# Nanobody substitutions against an actinomycete NAD-dependent DNA ligase

The target was an NAD-dependent DNA ligase from Actinomycetes, possibly a single domain of it.

Target sequence: MTEPGGSHSKADAVTEAGEGGGALPLAGMSVVVTGAMSGPLEALTRNEMNELIERAGGKSSSSVSARTSLLVAGEKAGSKRAKAEALGVRIITSEEFATLVGDVR

Starting nanobody, numbered sequentially along the chain: DVQLQASGGGSVQAGGSLRLSCVASQNVSSMELLGWYRQVPGSQRERVALIIGDIPLYAGSVEGRFTISRDNAKNSIYLQMNNLKPEDSAVYYCRAYLGQIYWGQGTQVTVSS

All structures and binding effects described here were predicted, and none were measured.

## CDR1 and CDR2

The first mutant combined Leu33Glu in CDR1 with Leu57Phe in CDR2. Binder Leu33 had rested on the target's loop residues Pro40 and Leu41, and Leu57 on target Leu44, Glu51 and Leu52. The pair greatly improved predicted binding, and this mutant became the parent. Glu33 hydrogen-bonded to the backbone of target Leu41, while Phe57 kept the leucine's partners and added target Glu48. Binder Arg47 also gained a hydrogen bond to the backbone of target Ala43. Among like charges, binder Glu63 no longer lay near target Glu51, but binder Glu32 now approached target Glu95. Both loop anchoring and broader helix coverage may have helped; their shares could not be separated.

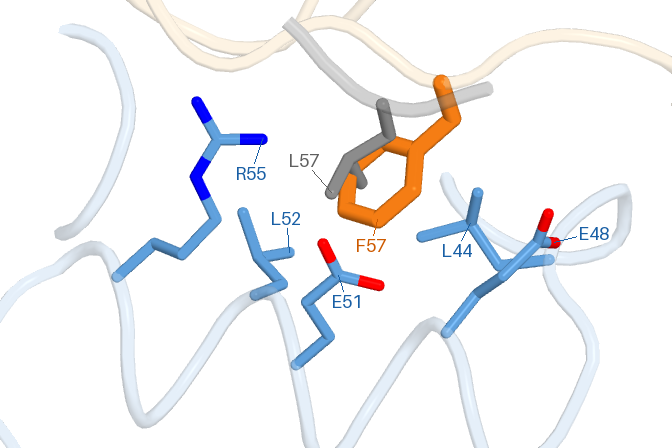
Leu57Phe beside target Leu44, Glu48, Glu51, Leu52 and Arg55, with the old side chain gray, the new one orange and target residues blue. In every panel, a dashed line is a polar contact in that particular model; only those that persist from model to model count as bonds in the text.

Ile55Ser replaced a CDR2 residue that lay against the target's helical Leu52, Arg55 and Ala56. The model indicated severely impaired binding, and the parent was kept. Serine only grazed target Leu52 and Arg55. A new salt bridge from binder Arg95 to target Glu42 did not compensate, which suggested that this patch of helix needed a larger nonpolar side chain.

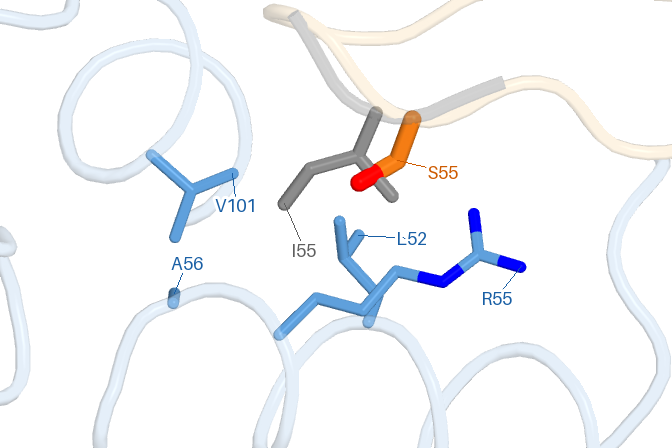
Ile55Ser with target Leu52, Arg55, Ala56 and Val101.

## The binder around the target's Gly39–Pro40 loop

Tyr97Phe removed the hydroxyl from a CDR3 tyrosine that covered target Gly39 and Pro40 and hydrogen-bonded to target Glu95. The mutant was predicted to behave much like the parent and was not adopted. Phenylalanine kept both loop contacts, so the hydrogen bond seemed dispensable in this background.

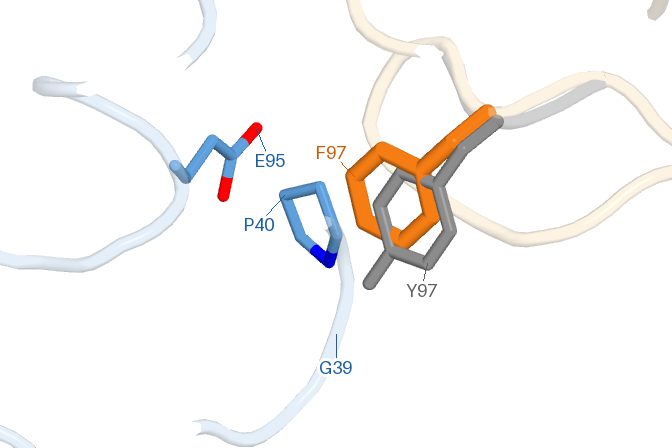
Tyr97Phe with target Gly39, Pro40 and Glu95.

Tyr97Arg exchanged the same ring, on target Gly39 and Pro40, for a long cationic chain. Under this substitution, modelled binding was far worse, and tyrosine stayed. Arginine still touched both residues, hydrogen-bonded to the Gly39 backbone and formed a salt bridge with target Glu42. These contacts looked favorable and did not explain the loss. Possibly a flexible chain was a poor substitute for a flat ring against glycine and proline.

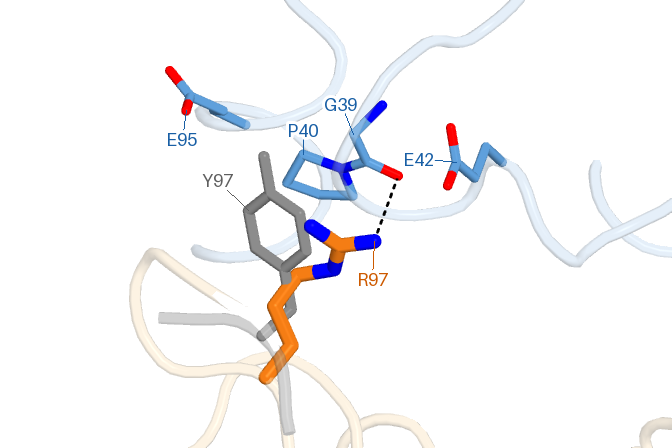
Tyr97Arg with target Gly39, Pro40, Glu42 and Glu95.

The next mutant paired Leu50Gly with Tyr97Leu. Leu50, in the binder's CDR2, had contacted target Leu44, and Tyr97 had covered the Gly39–Pro40 stretch. The predicted interaction suffered badly, and the pair was dropped. The model could not place this binder reliably, so no new contacts could be read. Both substitutions reduced side-chain bulk facing the loop, but this mutant could not show which mattered.

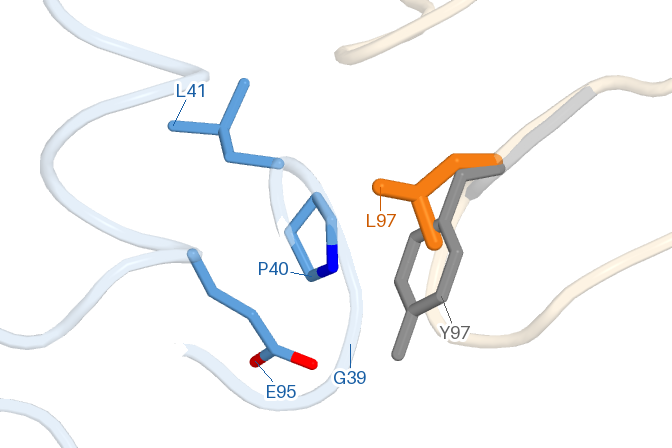
Tyr97Leu, with the mutant laid onto the parent's pose, beside target Gly39, Pro40, Leu41 and Glu95.

Ser29Met and Glu33Ser came together in CDR1. Binder Ser29 had no persistent contact with the target, while Glu33 bonded to the backbone of target Leu41. In this model, the pair appeared to leave binding no better or worse, and the parent remained. Met29 brushed target Val104, and Ser33 lay against target Pro40 and hydrogen-bonded to its backbone. Binder Arg95 also paired with target Glu42. One backbone bond may have stood in for another, although opposing effects of the two substitutions were also possible.

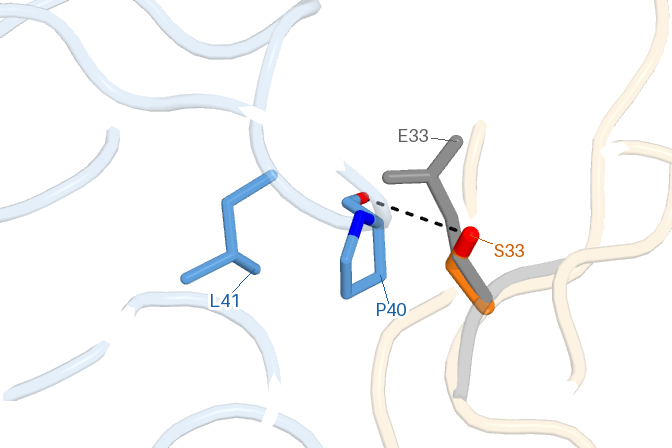
Glu33Ser with target Pro40 and Leu41.

Tyr97Leu was then made alone, replacing the ring that touched target Gly39, Pro40 and Glu95. It sharply weakened predicted binding and was not carried forward. Leucine retained only Pro40, suggesting that a branched aliphatic group covered this loop poorly. This substitution was therefore enough to cause a large loss, which left the effect of the earlier Leu50Gly unknown.

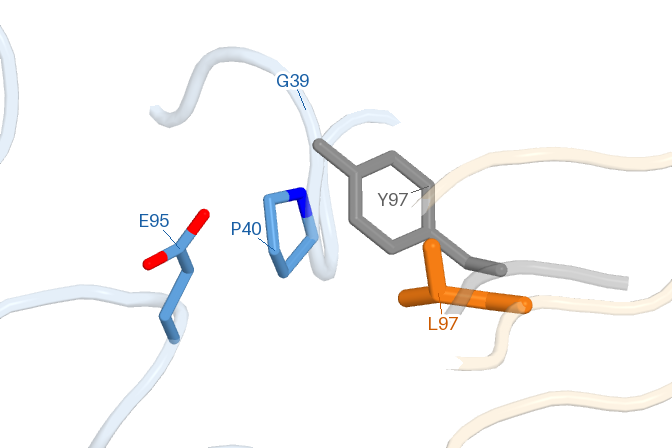
Tyr97Leu with target Gly39, Pro40 and Glu95.

## Between the loop and the target's helices

Ile52Leu and Phe57Leu altered two CDR2 residues. Binder Ile52 had touched target Leu41 and Val101, and Phe57 had spanned target Leu44, Glu48, Glu51 and Leu52. The model indicated impaired binding, so both original residues stayed. The binder's new Leu52 added target Ala98, but Leu57 reached only target Leu44 and Glu51. Binder Ile55 also left target Leu52, touching Pro25 and Val101. Reduced coverage of the helix bearing target Leu52 was a plausible cause, though neither substitution was isolated.

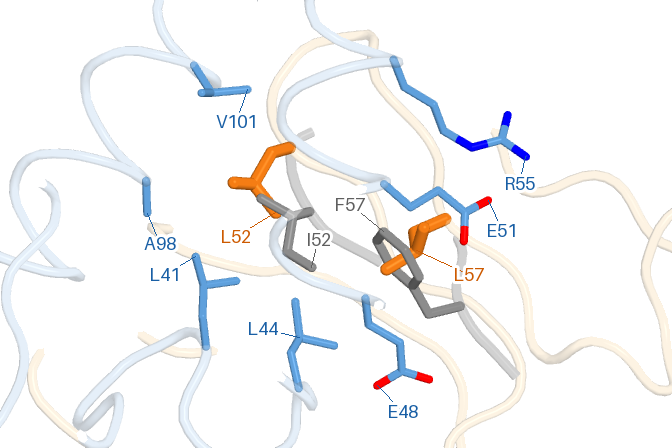
Ile52Leu and Phe57Leu with target Leu41, Leu44, Glu48, Glu51, Arg55, Ala98 and Val101.

Glu32Tyr and Glu33Met removed both glutamates from CDR1. Binder Glu32 had lain on target Pro40 and Ala98, near the like charge of target Glu95, and Glu33 had bonded to the Leu41 backbone. The mutant behaved as a compromised binder in the prediction and was set aside. Tyr32 kept the same packing partners without the charge, while Met33 touched target Pro40 and Leu41 without a hydrogen bond. Binder Leu50 and Phe57 lost target Leu44, and Ile52 lost Leu41. A looser hold on the loop may have outweighed any relief of repulsion.

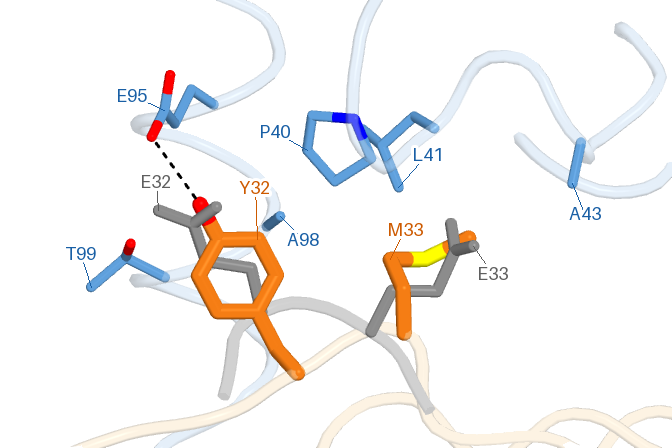
Glu32Tyr and Glu33Met with target Pro40, Leu41, Ala43, Glu95, Ala98 and Thr99.

Tyr97Met put a flexible nonpolar chain in place of the ring contacting target Gly39, Pro40 and Glu95. Under this substitution, computed binding was much worse, and the parent was retained. Like leucine, methionine kept only Pro40, and binder Ile55 also lost target Ala56. Hydrophobicity alone seemed insufficient at position 97.

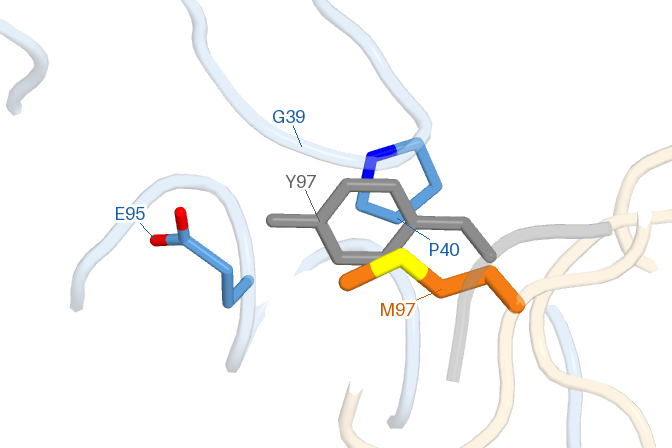
Tyr97Met with target Gly39, Pro40 and Glu95.

Glu32Leu changed only the binder glutamate that sat on target Pro40 and Ala98, close to target Glu95. The predicted interaction benefited, and this mutant became the parent. Leu32 kept Pro40 and Ala98 and also packed against target Glu95, Thr99 and Val104. It probably both removed a repulsion and fitted the surface between the loop and the C-terminal helix more fully.

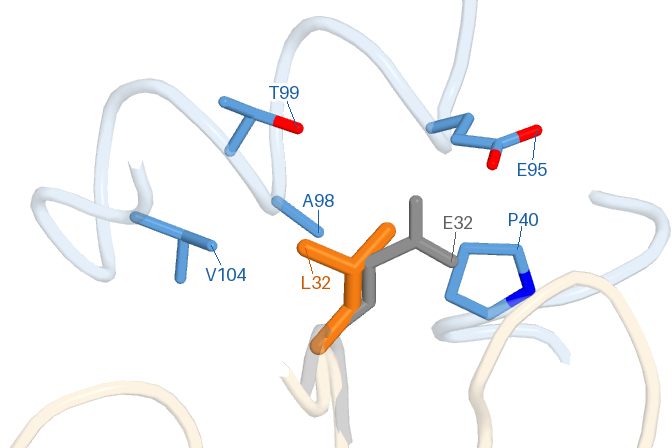
Glu32Leu with target Pro40, Glu95, Ala98, Thr99 and Val104.

## The target's C-terminal region and neighboring patches

Gly53Asn added a side chain to a CDR2 position that had only skimmed target Gly102. In this model, it appeared to leave the binder far worse at binding, and glycine was kept. Asn53 touched Gly102 and hydrogen-bonded to the backbone of target Val101, while binder Ile55 lost target Ala56. The contacts hardly accounted for so large a loss. Glycine may have permitted a backbone shape or close approach that asparagine hindered.

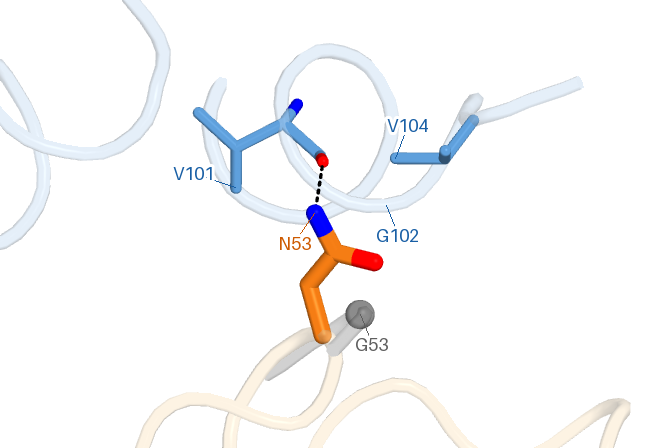
Gly53Asn with target Val101, Gly102 and Val104.

Tyr97Asn replaced the tyrosine, which in this parent packed on target Gly39 and Pro40 with no hydrogen bond to Glu95. It weakened predicted binding and was not adopted. Asparagine gave up the packing but hydrogen-bonded to the Gly39 backbone, which apparently could not make up for the ring. The loss was milder than with arginine, leucine or methionine, although those had been compared with a different parent.

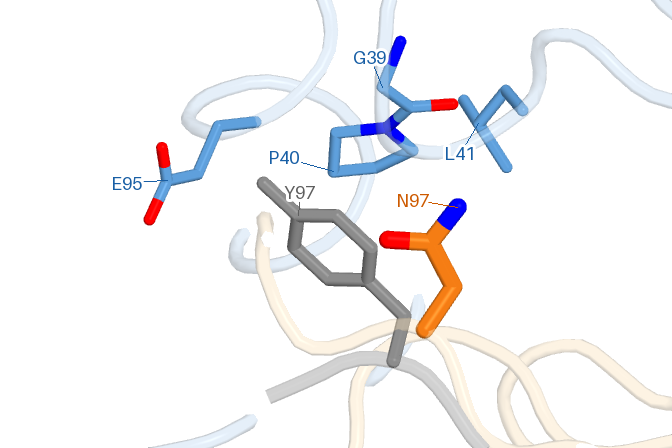
Tyr97Asn with target Gly39, Pro40, Leu41 and Glu95.

Leu32Gln and Glu33Leu swapped the polar and nonpolar characters of two CDR1 neighbors. Binder Leu32 had contacted target Pro40, Glu95, Ala98, Thr99 and Val104, and Glu33 the Leu41 backbone. The model indicated heavily impaired binding, and the parent stood. Gln32 kept only Thr99, to which it hydrogen-bonded, and Leu33 merely rested on Pro40. Binder Ile52 also lost target Leu41, and Tyr97 lost Gly39. The reduced packing at position 32, the missing backbone bond at 33, or both could have been responsible.

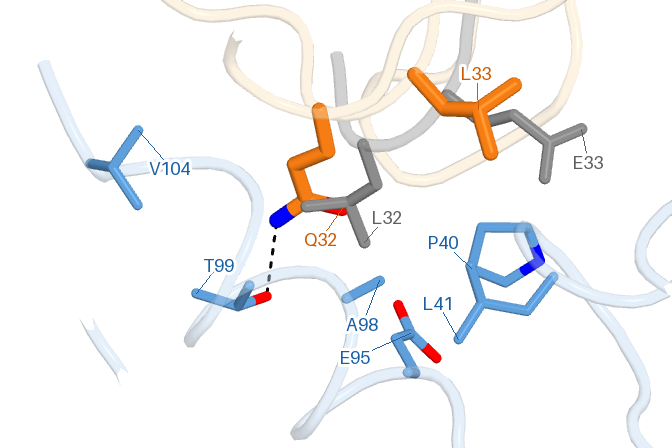
Leu32Gln and Glu33Leu with target Pro40, Leu41, Glu95, Ala98, Thr99 and Val104.

Tyr97Phe was tested again, now in the Leu32 parent, where the tyrosine lay on target Gly39 and Pro40. This time the mutant was predicted to be a poorer binder, so tyrosine stayed. Phenylalanine kept both contacts and also touched target Glu95, leaving no evident explanation for the loss. Its earlier neutrality had not transferred to the new background.

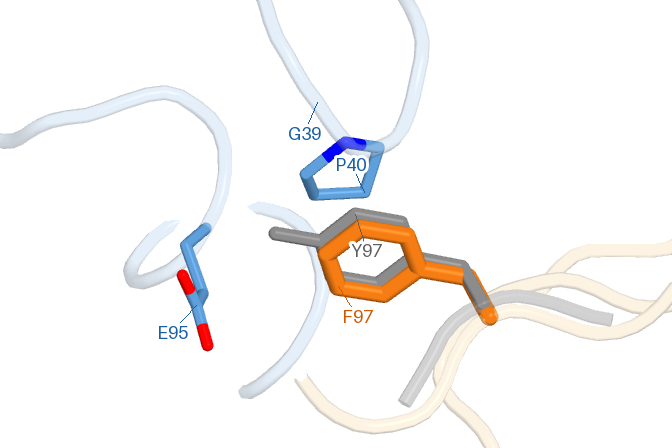
Tyr97Phe in the Leu32 parent, with target Gly39, Pro40 and Glu95.

Phe57Leu and Tyr97Pro removed two binder rings, the first from target Leu44, Glu48, Glu51 and Leu52, the second from Gly39 and Pro40. Under this pair, modelled binding was far worse, and neither substitution was kept. The binder shifted on the target, Leu57 lost Glu48, and Pro97 made no lasting contact. Binder Leu32 left target Glu95 and Thr99, Arg47 lost its bond to the Ala43 backbone, and Glu63 again approached the like charge of target Glu51. The two rings may together have held the pose, and proline could also have distorted CDR3.

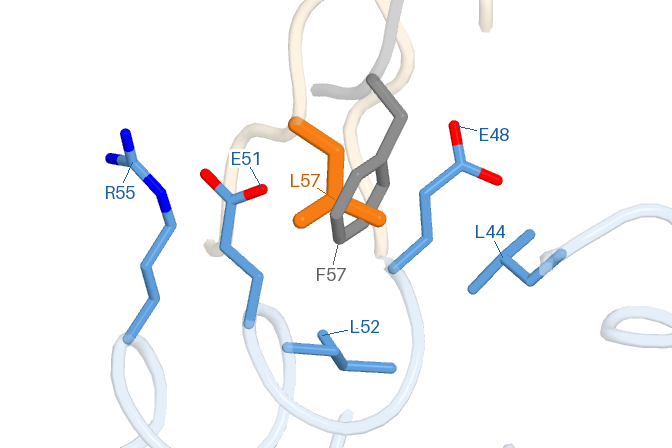
Phe57Leu with target Leu44, Glu48, Glu51, Leu52 and Arg55.

Glu33Thr was combined with Gly53Asn. Binder Glu33 had bonded to the backbone of target Leu41, and Gly53 had been in faint contact with target Gly102. The predicted interaction suffered, and the parent was unchanged. Thr33 bonded to the Pro40 backbone, as serine had, and Asn53 again bonded to the Val101 backbone. Binder Ile52 traded target Leu41 and Leu44 for Leu52 and Ala98. The loss was smaller than with Gly53Asn alone, so threonine may have partly offset it, but it was never tested alone.

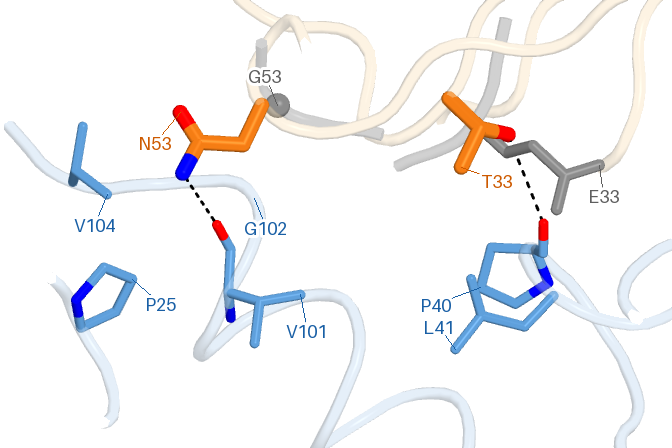
Gly53Asn and Glu33Thr with target Pro25, Pro40, Leu41, Val101, Gly102 and Val104.

Met31Asn replaced a CDR1 residue that had made only slight contact with target Val104. In this model, it appeared to leave the binder much worse at binding, and methionine was retained. Asn31 grazed target Gly102 and Asp103, while neighboring binder Leu32 lost target Pro40, Glu95 and Thr99. Met31 may therefore have mattered indirectly, by supporting the CDR1 shape that positioned Leu32.

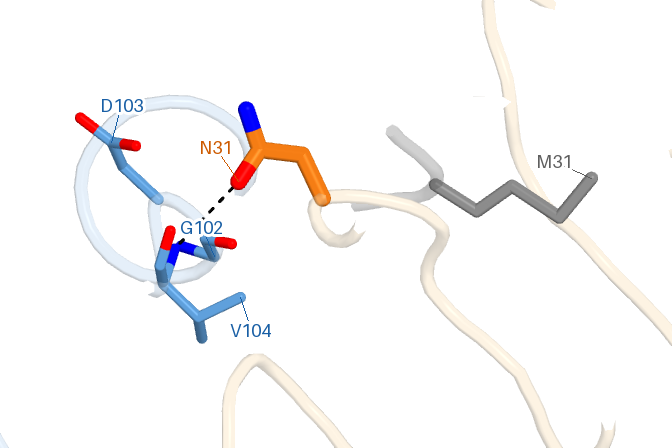
Met31Asn, with the parent laid onto the mutant's pose, beside target Gly102, Asp103 and Val104.

## The whole interface

The best design overall carried Glu32Leu, Leu33Glu and Leu57Phe. It was predicted to bind far better than the starting nanobody, with moderate confidence in the modelled interface.

Final sequence: DVQLQASGGGSVQAGGSLRLSCVASQNVSSMLELGWYRQVPGSQRERVALIIGDIPFYAGSVEGRFTISRDNAKNSIYLQMNNLKPEDSAVYYCRAYLGQIYWGQGTQVTVSS

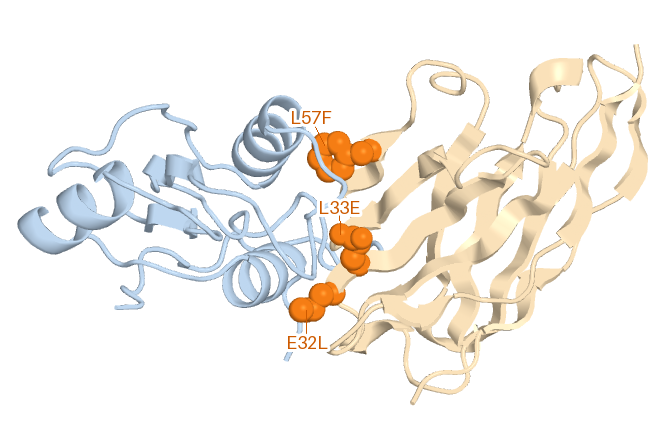
The whole final complex, with the target pale blue, the binder pale orange and side chains that differ from the start shown as orange spheres.

The predictions favored a binder that covered the target's Gly39–Leu44 loop and the helices on either side. On the loop, they favored tyrosine at binder position 97 against Gly39 and Pro40, and a polar residue at 33 able to bond to the backbone, with glutamate the one retained. Binder Leu50 and Ile52 supplied nonpolar contact with target Leu44, and framework Arg47 bonded to the Ala43 backbone and formed a salt bridge with target Glu48.

Along the target's Glu48–Ala56 helix, the predictions favored sizeable hydrophobic side chains: isoleucine at binder position 55 and phenylalanine at 57, although the latter was only ever changed alongside another substitution. Between them, the backbone of binder Pro56 hydrogen-bonded to target Arg55. Toward the target's C-terminus, they favored leucine at binder position 32, with Met31 and Gly53 left in place.

They disfavored glutamate at binder position 32 near target Glu95, a nonaromatic residue at 97, serine at 55, and asparagine at 31 or 53. Added hydrogen bonds and salt bridges repeatedly failed to rescue predicted binding when a well-fitting ring or nonpolar side chain had been lost.